Target, a putative transcriptional regulator from Gynuella sunshinyii: MRKQLPDNIHLNIFPLPPVLSQQQFSEYVGVSSDTVRGWVEQRTLPTIKIGRQRYINIVGLTDALNNGKSRFCKGDYKS

Starting antibody Fv: VH: QVQLQESGPGLVKPSETLSLTCSVSGGSIRDYRWTWIRQPPGKGLEWVGYIYYSGTAEYNPSLKSRITISVAPSKNHFSLELTSMTAADTAVYYCARPKAPLTGGLEYWGQGTLVTVSS VL: DIVMTQSPVSLPVTPGEPASISCNSSQSLFGYFNLNYLDWYLQKPGQSPKLMIYLASNRAFGVPDRFSGSGSGTDFTLKISRVEAEDVGVYYCMQSVEPPYTFGPGTRVDIK

Structure prediction before any mutation:
């Protein structure tokens, strides 16, 4: 059987909250929070706005990964 | 500061089982791929496998039938058992932790423990 | 398994001069979030490996800015802009895009 997800993403191995702050997400991925902010501003990742803050939409991200999305590009999540 | 320390025997007889423990201090044994690496004397590095605290593990296929990695969260330890040891298994064994949960870049390493297989 | 190769095998250097090490993989290391899951380690004599560069181009904590990583896909380079005596050792690349994680065979950097 072909593996659907690369090992460097282990969302199915331990539970994550359905949303994460940009800081929390940067800590899980191992990049700077400025990098994650850039991804959010460029609509590279699925996000959800709760109040005035944008959070990483872990449910949307997991769905994309499970459907085989491996490249996340600027503007992929434009509304 | 997160620190890792390997412990276990330095000498193992052929066909016997190696058992190593990595003690983790300065941090919790959660949310990471807790990793074993080995290095035969004078040779390169070989990834042995990793475990999440949940018990889910990945093993190098070259060792898969002989290896068990386990975690003891209450003791903040994880362990390696490698059965049917041969001279080819003589190596320095390192435990390591990645920089972040979703990346494999190994930022924290133990000092390593030499395991010699000899009769 | 993803096969990792490195060149050169041995790199004699003069302090103050630049150095460059290549790492190649048999498959693309490009993974999620447009990141390349390629890491570089330095192992000094008698020591554990030390993470130098992660995700192809990010310097690890405490690594001097004379070290830089570049590349994507299957071709990666570690550069030292001005080699110092403390940079001597064996440099390994490692892929962490899929198990089994695999290391390159190493490049020995020594002072001439």
């Amino acid at each position: 059987m072909r593996k659907q997800l690369p090992d460097n993403i282990h969302l199915n191995i331990f539970p994550l909250p359905p949303v994460l702050s940009q800081q929390q997400f940067s800590e899980y991925v191992g990049v700077s929070s400025d990098t994650v902010r850039g991804w959010v501003e460029q609509r590279t990742l699925p996000t959800i706005k709760i109040g005035r803050q944008r959070y990483i939409n872990i449910v949307g991200l997991t769905d994309a990964l499970n459907n085989g999305k491996s490249r996340f590009c600027k503007g992929d999540y434009k509304s | 500061q997160v620190q890792l320390q390997e412990s276990g025997p330095g000498l193992v007889k052929p066909s016997e089982t190696l058992s190593l423990t990595c003690s983790v201090s300065g941090g919790s044994i959660r949310d990471y791929r807790w990793t074993w690496i080995r290095q035969p004397p004078g040779k390169g590095l070989e990834w042995v496998g990793y475990i999440y605290y949940s018990g889910t593990a990945e093993y190098n296929p070259s060792l898969k039938s002989r290896i068990t990695i386990s975690v003891a969260p209450s003791k903040n330890h994880f362990s390696l058992e490698l059965t049917s040891m041969t001279a080819a298994d003589t190596a320095v064994y390192y435990c390591a932790r990645p920089k972040a949960p979703l990346t494999g870049g190994l930022e924290y390493w133990g000092q390593g423990t030499l395991v010699t297989v000899s009769s | 398994d993803i096969v990792m190769t490195q060149s050169p095998v041995s790199l004699p250097v003069t302090p103050g001069e630049p150095a460059s090490i290549s790492c190649n993989s048999s498959q693309s290391l490009f993974g999620y979030f447009n990141l390349n899951y390629l890491d570089w380690y330095l192992q000094k004599p008698g020591q554990s490996p030390k993470l130098m560069i992660y995700l192809a181009s990010n310097r690890a904590f405490g690594v001097p800015d004379r070290f830089s990583g570049s590349g994507s896909g299957t071709d990666f380079t570690l550069k030292i802009s001005r080699v110092e005596a403390e940079d001597v050792g064996v440099y390994y690349c490692m892929q962490s895009v899929e198990p089994p994680y695999t290391f390159g065979p190493g490049t020995r950097v020594d002072i001439k």

The site combined a loop near the target's N-terminus, including Asp7, Asn8 and Ile9, with a hydrophobic patch around Phe25, Tyr28, Val29 and Trp39 and a C-terminal loop bearing Arg71 and Phe72. Antibody residues are marked VH or VL, and numbering is sequential along each chain. Every structure here, and every gain, loss or tie in binding, is a computational estimate rather than a measurement.

The first candidate put asparagine in place of VH Arg33, in CDR-H1, and predicted binding was weaker. Arginine had formed a salt bridge with target Asp7 and a hydrogen bond to the backbone of Asn8. The variant could not be placed reliably, but a short, neutral amide would forfeit both charge and reach. The starting design remained the running best.

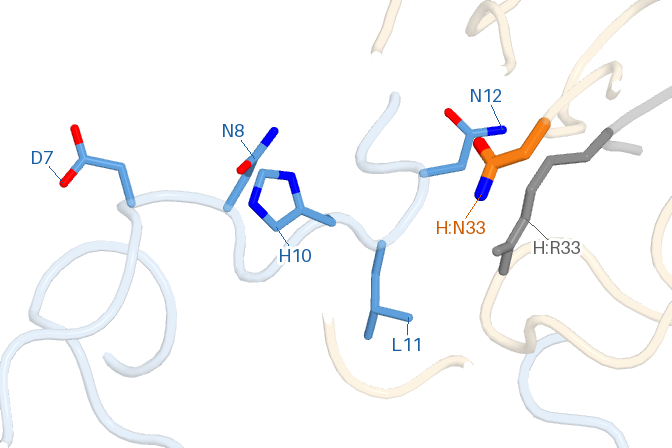
Asparagine in place of VH Arg33 near target Asp7 and Asn8, with the old side chain gray, the new one orange and target residues blue. Dashes in these pictures mark polar contacts in a single prediction; the text follows the consensus of the predictions, so the two can differ.

Leucine in place of VH Ala100, in CDR-H3, was predicted to impair binding and was dropped. Alanine had only grazed the target from Glu27 to Gly30. No dependable model emerged, so it is only a guess that the larger side chain crowded this stretch.

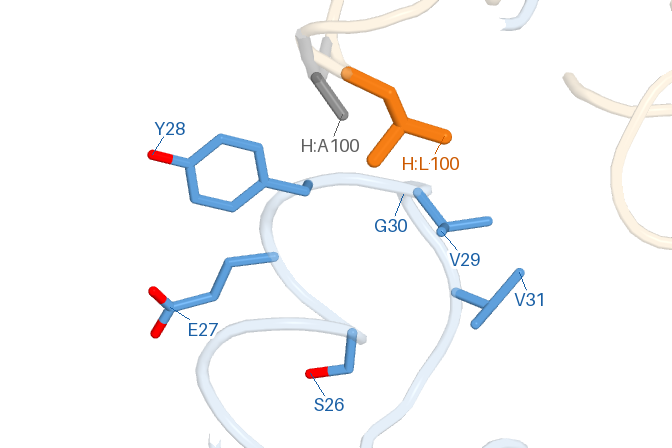
Leucine in place of VH Ala100, laid onto the earlier pose beside target Glu27 to Gly30.

A candidate with histidine in place of VH Tyr50, glycine in place of VH Leu102 and proline in place of VL Phe30 was a poorer predicted binder. Tyrosine had hydrogen-bonded to target Asp7, leucine had rested on Tyr28 and Val29, and phenylalanine had lain against Arg71. Glycine has no side chain to pack with, but the pose was uncertain and blame could not be divided. None of the edits was kept.

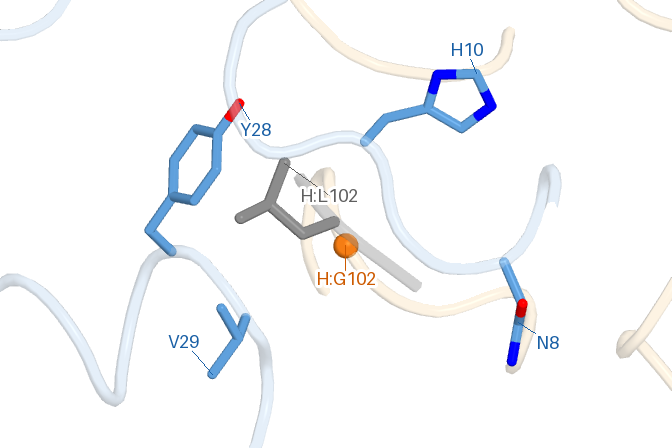
Glycine in place of VH Leu102, near target Tyr28 and Val29.

With valine in place of VH Thr56, in CDR-H2, predicted binding was about the same. Threonine had leaned on target Ile13, and the similarly shaped valine might do likewise, although its pose was unresolved. The running best kept threonine.

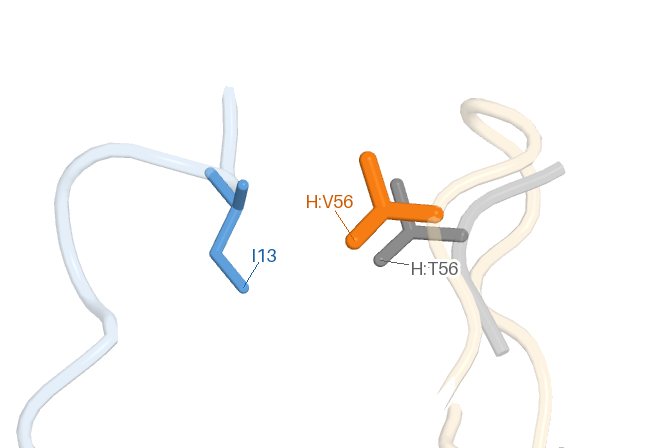
Valine in place of VH Thr56, beside target Ile13.

Phenylalanine in place of VH Tyr52, lysine in place of VH Leu102 and arginine in place of VL Asn34 were together expected to reduce affinity. Tyr52 had covered target His10, Ile13 and Phe14, and Asn34 had hydrogen-bonded to the backbone of Phe72. Lysine may have brought a charge into hydrophobic surroundings, and arginine may have been repelled by target Arg71. Neither idea had a reliable structure behind it, and the candidate was set aside.

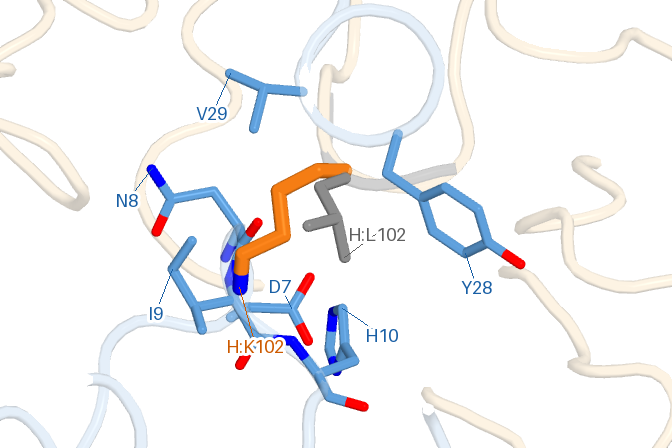
Lysine in place of VH Leu102, laid onto the earlier pose near target Ile9, Tyr28 and Val29.

The next candidate carried tryptophan in place of VH Leu102, leucine in place of VL Phe30 and valine in place of VL Tyr32. Predicted binding was stronger. Tryptophan preserved the backbone hydrogen bond with target Tyr28 and the packing on Tyr28 and Val29, while also reaching Ile9, Ile13, Leu16, Phe25 and Leu61. Both CDR-L1 residues gave up contact: Leu30 hardly met Arg71, and Val32 retained Pro6, Ile9 and Phe72 but lost Leu5, Leu65 and Ser70. The broad indole ring filling a hydrophobic hollow was the likeliest source of the gain, though it was not tested alone. All three edits entered the running best.

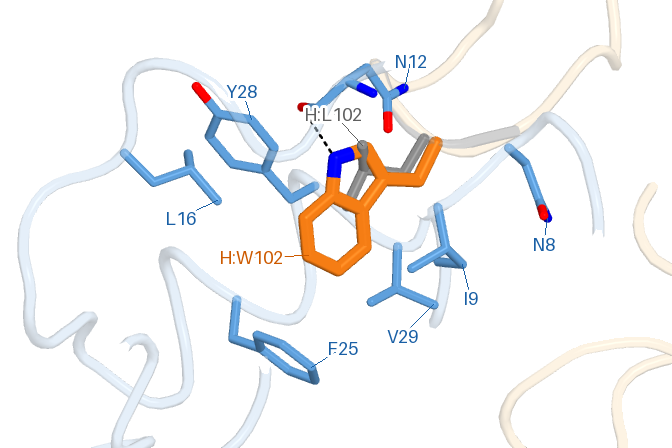
Tryptophan in place of VH Leu102, among target Ile9, Leu16, Phe25, Tyr28 and Val29.

Lysine in place of VH Arg33 was predicted to improve binding and was carried forward. Like arginine in the running best, it formed a salt bridge with target Asp7 and hydrogen-bonded to that residue's backbone. It gave up packing on Asp7 but added a hydrogen bond to Asn8. Elsewhere, VH Trp102 and the VL Ser96 backbone also engaged Asn8, and VH Tyr52 bonded to target His10. Set beside the asparagine result, this suggested that the position suited a long, positive side chain, with the slimmer lysine perhaps letting the target loop settle closer.

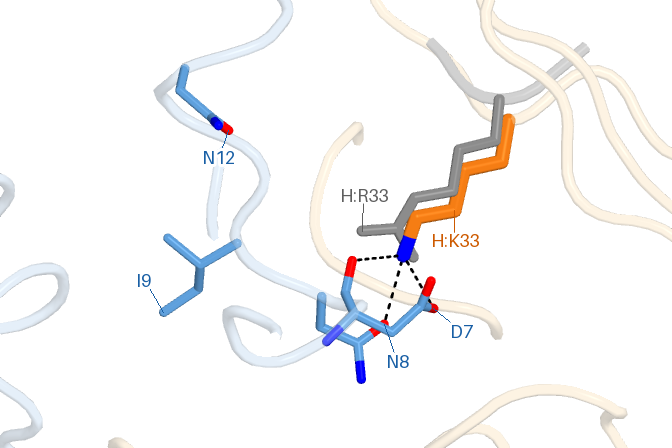
Lysine in place of VH Arg33, beside target Asp7 and Asn8.

Predicted binding was far weaker with arginine in place of VH Tyr50, phenylalanine in place of VL Leu35 and histidine in place of VL Tyr54. Tyr50 had hydrogen-bonded to target Asp7, Leu35 had nestled against Val31 and Trp39, and the framework residue Tyr54 had just brushed Gly30. A rigid ring might not fit where leucine did, but no trustworthy pose was available to show the cause. The edits were discarded.

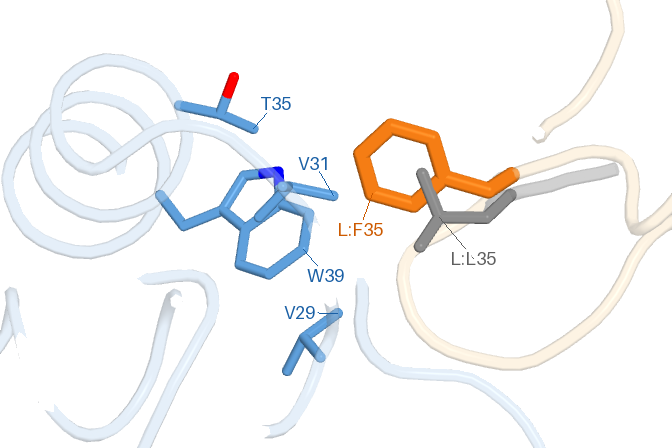
Phenylalanine in place of VL Leu35, laid onto the earlier pose near target Val31 and Trp39.

Serine in place of VH Tyr53, with aspartate in place of both VL Asn34 and VL Ser96, gave a poorer predicted binder. Residue 53 lost its packing on target Phe14, and residue 96 its backbone hydrogen bond to Asn8. Asparagine had bonded to Arg71 and the Phe72 backbone, whereas aspartate scarcely reached either, despite a charge complementary to arginine. Other contacts also lapsed, including that of VH Trp102 with Asn8. Any of these losses could have mattered, and the running best stood.

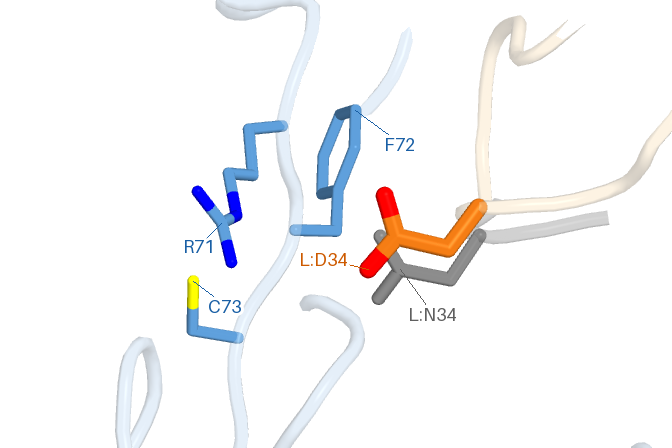
Aspartate in place of VL Asn34, near target Arg71 and Phe72.

Phenylalanine in place of VL Tyr37, in CDR-L1, was expected to reduce affinity and was not kept. Either ring packed against target Asn8, so the local contacts did not explain the result. However, VH Trp102 lost touch with Asn8, and hydrogen bonds from VH Asp31 to target Tyr28 and from VL Asn34 to target Arg71 disappeared. The hydroxyl may have helped position the surrounding loops.

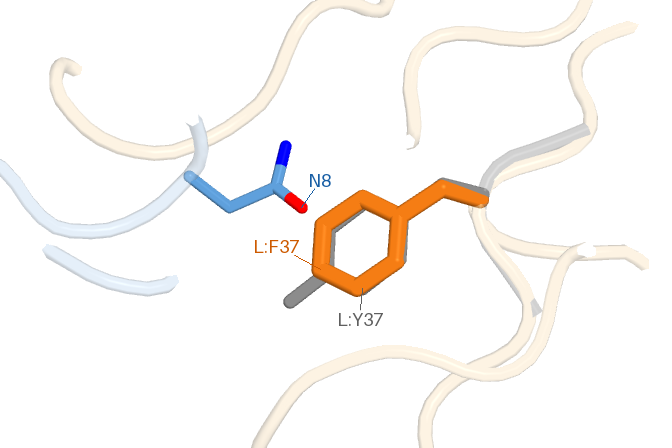
Phenylalanine in place of VL Tyr37, beside target Asn8.

A candidate combining valine in place of VH Tyr50, arginine in place of VH Pro101 and proline in place of VL Leu30 was a much poorer predicted binder. Valine could not reproduce tyrosine's hydrogen bond to target Asp7. Pro101 had sat against Tyr28 and probably stiffened CDR-H3 next to Trp102, while Leu30 had only skimmed Arg71. The complex was too uncertain to separate these effects, and the edits were abandoned.

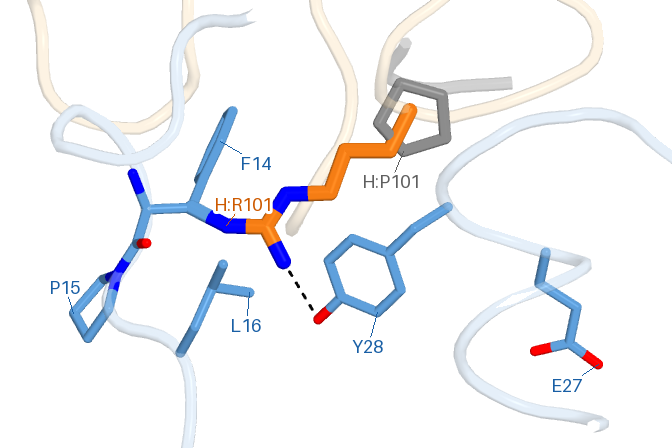
Arginine in place of VH Pro101, near target Phe14 and Tyr28.

Another candidate changed VL alone, with isoleucine in place of Gly31, phenylalanine in place of Asn34, tryptophan in place of Tyr37 and valine in place of Ser96. It was predicted to impair binding severely. Gly31 had made no lasting contact, Asn34 had bonded to target Arg71 and Phe72, and Tyr37 and Ser96 had both met Asn8. Every edit added bulk, so crowding was plausible, though no credible pose confirmed it. The running best was unchanged.

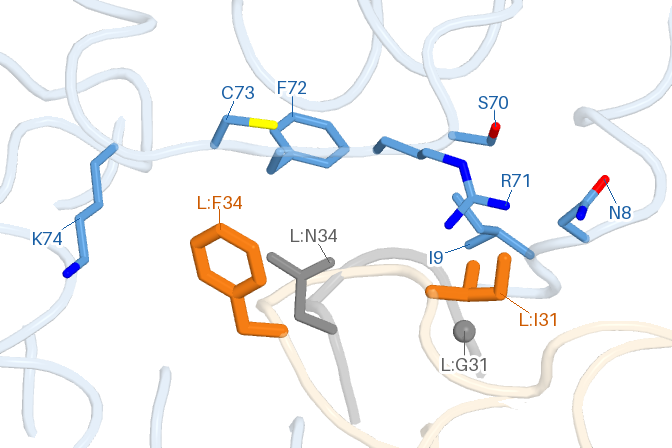
Phenylalanine in place of VL Asn34 and isoleucine in place of VL Gly31, near target Ser70, Arg71 and Phe72.

Glycine in place of VL Asn34 was expected to enhance affinity, and it joined the running best. The hydrogen bonds from this position to target Arg71 and Phe72 vanished, as did the packing of VL Val32 on Ile9, but the backbone of VL Gly31 gained a bond to Arg71. Glycine permits backbone angles that are difficult for other residues, so it may have let CDR-L1 adopt a better shape. That would fit the earlier candidates with arginine, aspartate or phenylalanine here, although each carried other edits.

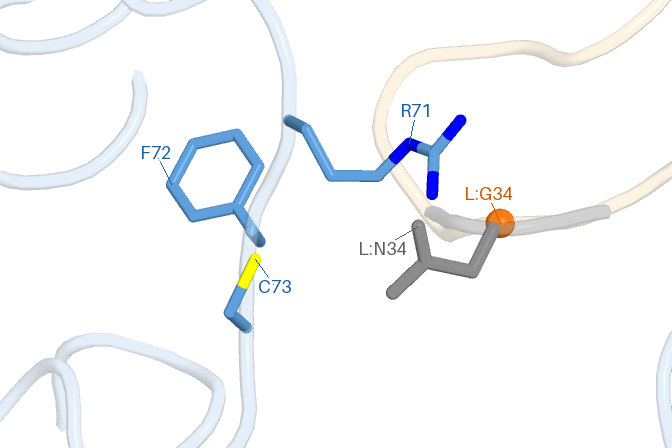
Glycine in place of VL Asn34, near target Arg71 and Phe72.

With glutamate in place of VH Ser54, in CDR-H2, predicted binding was weaker. The longer side chain packed on target Ile13, which serine had hardly reached. However, VH Glu58 now lay near the like-charged target Asp7, and VL Gly31 lost its bond to Arg71. These distant changes may have outweighed the new contact, and the running best kept serine.

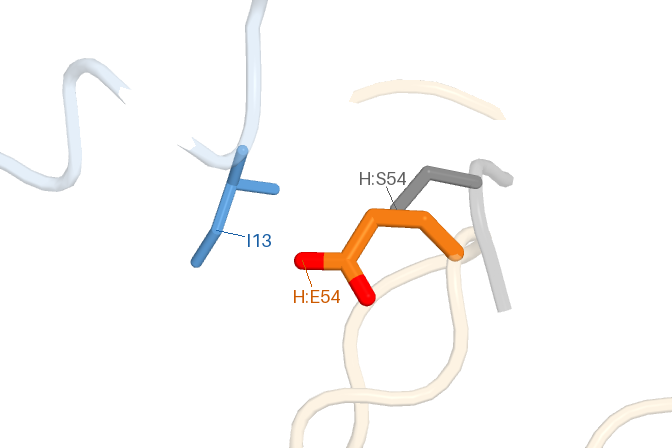
Glutamate in place of VH Ser54, beside target Ile13.

Leucine in place of VH Ile29, glutamate in place of VH Ser54, serine in place of VH Gly105 and phenylalanine in place of VL Leu55 together made a better predicted binder. In CDR-L2, phenylalanine lay against target Gly30 and Val31, which leucine had only grazed. Glutamate again met Ile13, VH residues 29 and 105 made no steady target contact before or after, and VH Asp31 lost its packing on Phe14. Since glutamate alone had been unfavorable, the gain presumably depended on its companions. A flat ring covering the exposed surface at Gly30 was an appealing explanation, but that edit was not isolated. All four were kept.

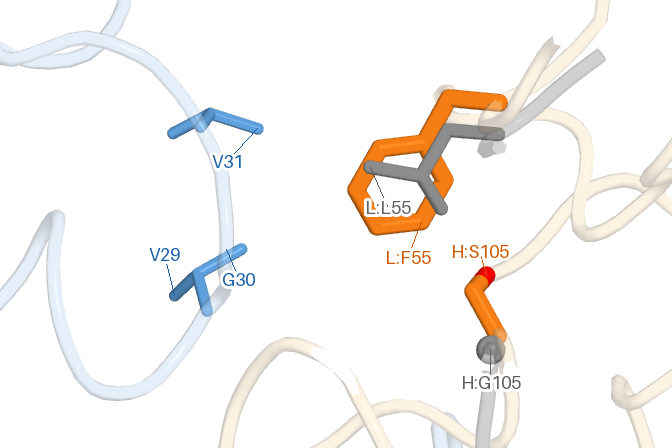
Phenylalanine in place of VL Leu55 and serine in place of VH Gly105, with target Val29, Gly30 and Val31.

That candidate was the overall best, with a confidently modelled interface and far stronger predicted binding than the start: VH: QVQLQESGPGLVKPSETLSLTCSVSGGSLRDYKWTWIRQPPGKGLEWVGYIYYEGTAEYNPSLKSRITISVAPSKNHFSLELTSMTAADTAVYYCARPKAPWTGSLEYWGQGTLVTVSS VL: DIVMTQSPVSLPVTPGEPASISCNSSQSLLGVFGLNYLDWYLQKPGQSPKLMIYFASNRAFGVPDRFSGSGSGTDFTLKISRVEAEDVGVYYCMQSVEPPYTFGPGTRVDIK

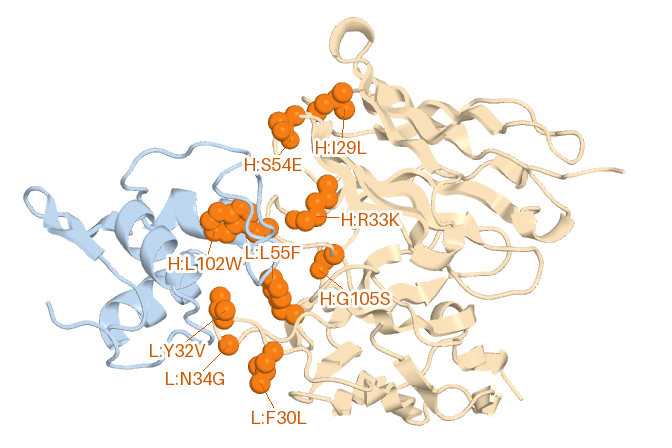
The final complex, with the target pale blue, the antibody pale orange and side chains that differ from the start as orange spheres.

Against this target, the predictions favored large aromatic side chains on the hydrophobic patch. VH Trp102 reached target Ile9, Leu16, Phe25, Tyr28 and Val29, while the unedited VL Phe33 covered Ile9, Phe25, Val29, Trp39, Leu45, Leu61 and Phe72. Around them sat VH Pro101 on Tyr28, VH Tyr52 on His10 and Phe14, VL Val32 on Pro6 and Phe72, VL Leu35 on Val31 and Trp39, and VL Phe55 on Gly30 and Val31.

Near target Asp7 and Asn8, the predictions favored polar partners, notably lysine at VH 33. In the final model it hydrogen-bonded to Asn8, as did VL Tyr101 and the VL Ser96 backbone, although the salt bridge with Asp7 was no longer evident. Beside target Arg71, glycine was preferred at VL 34.

The predictions argued against asparagine at VH 33, leucine at VH 100, phenylalanine at VL 37 and glutamate at VH 54 on its own. With less certainty, because the edits came in groups, they also discouraged replacing VH Tyr50, putting glycine or lysine at VH 102, and adding bulk at VL 31 and 34.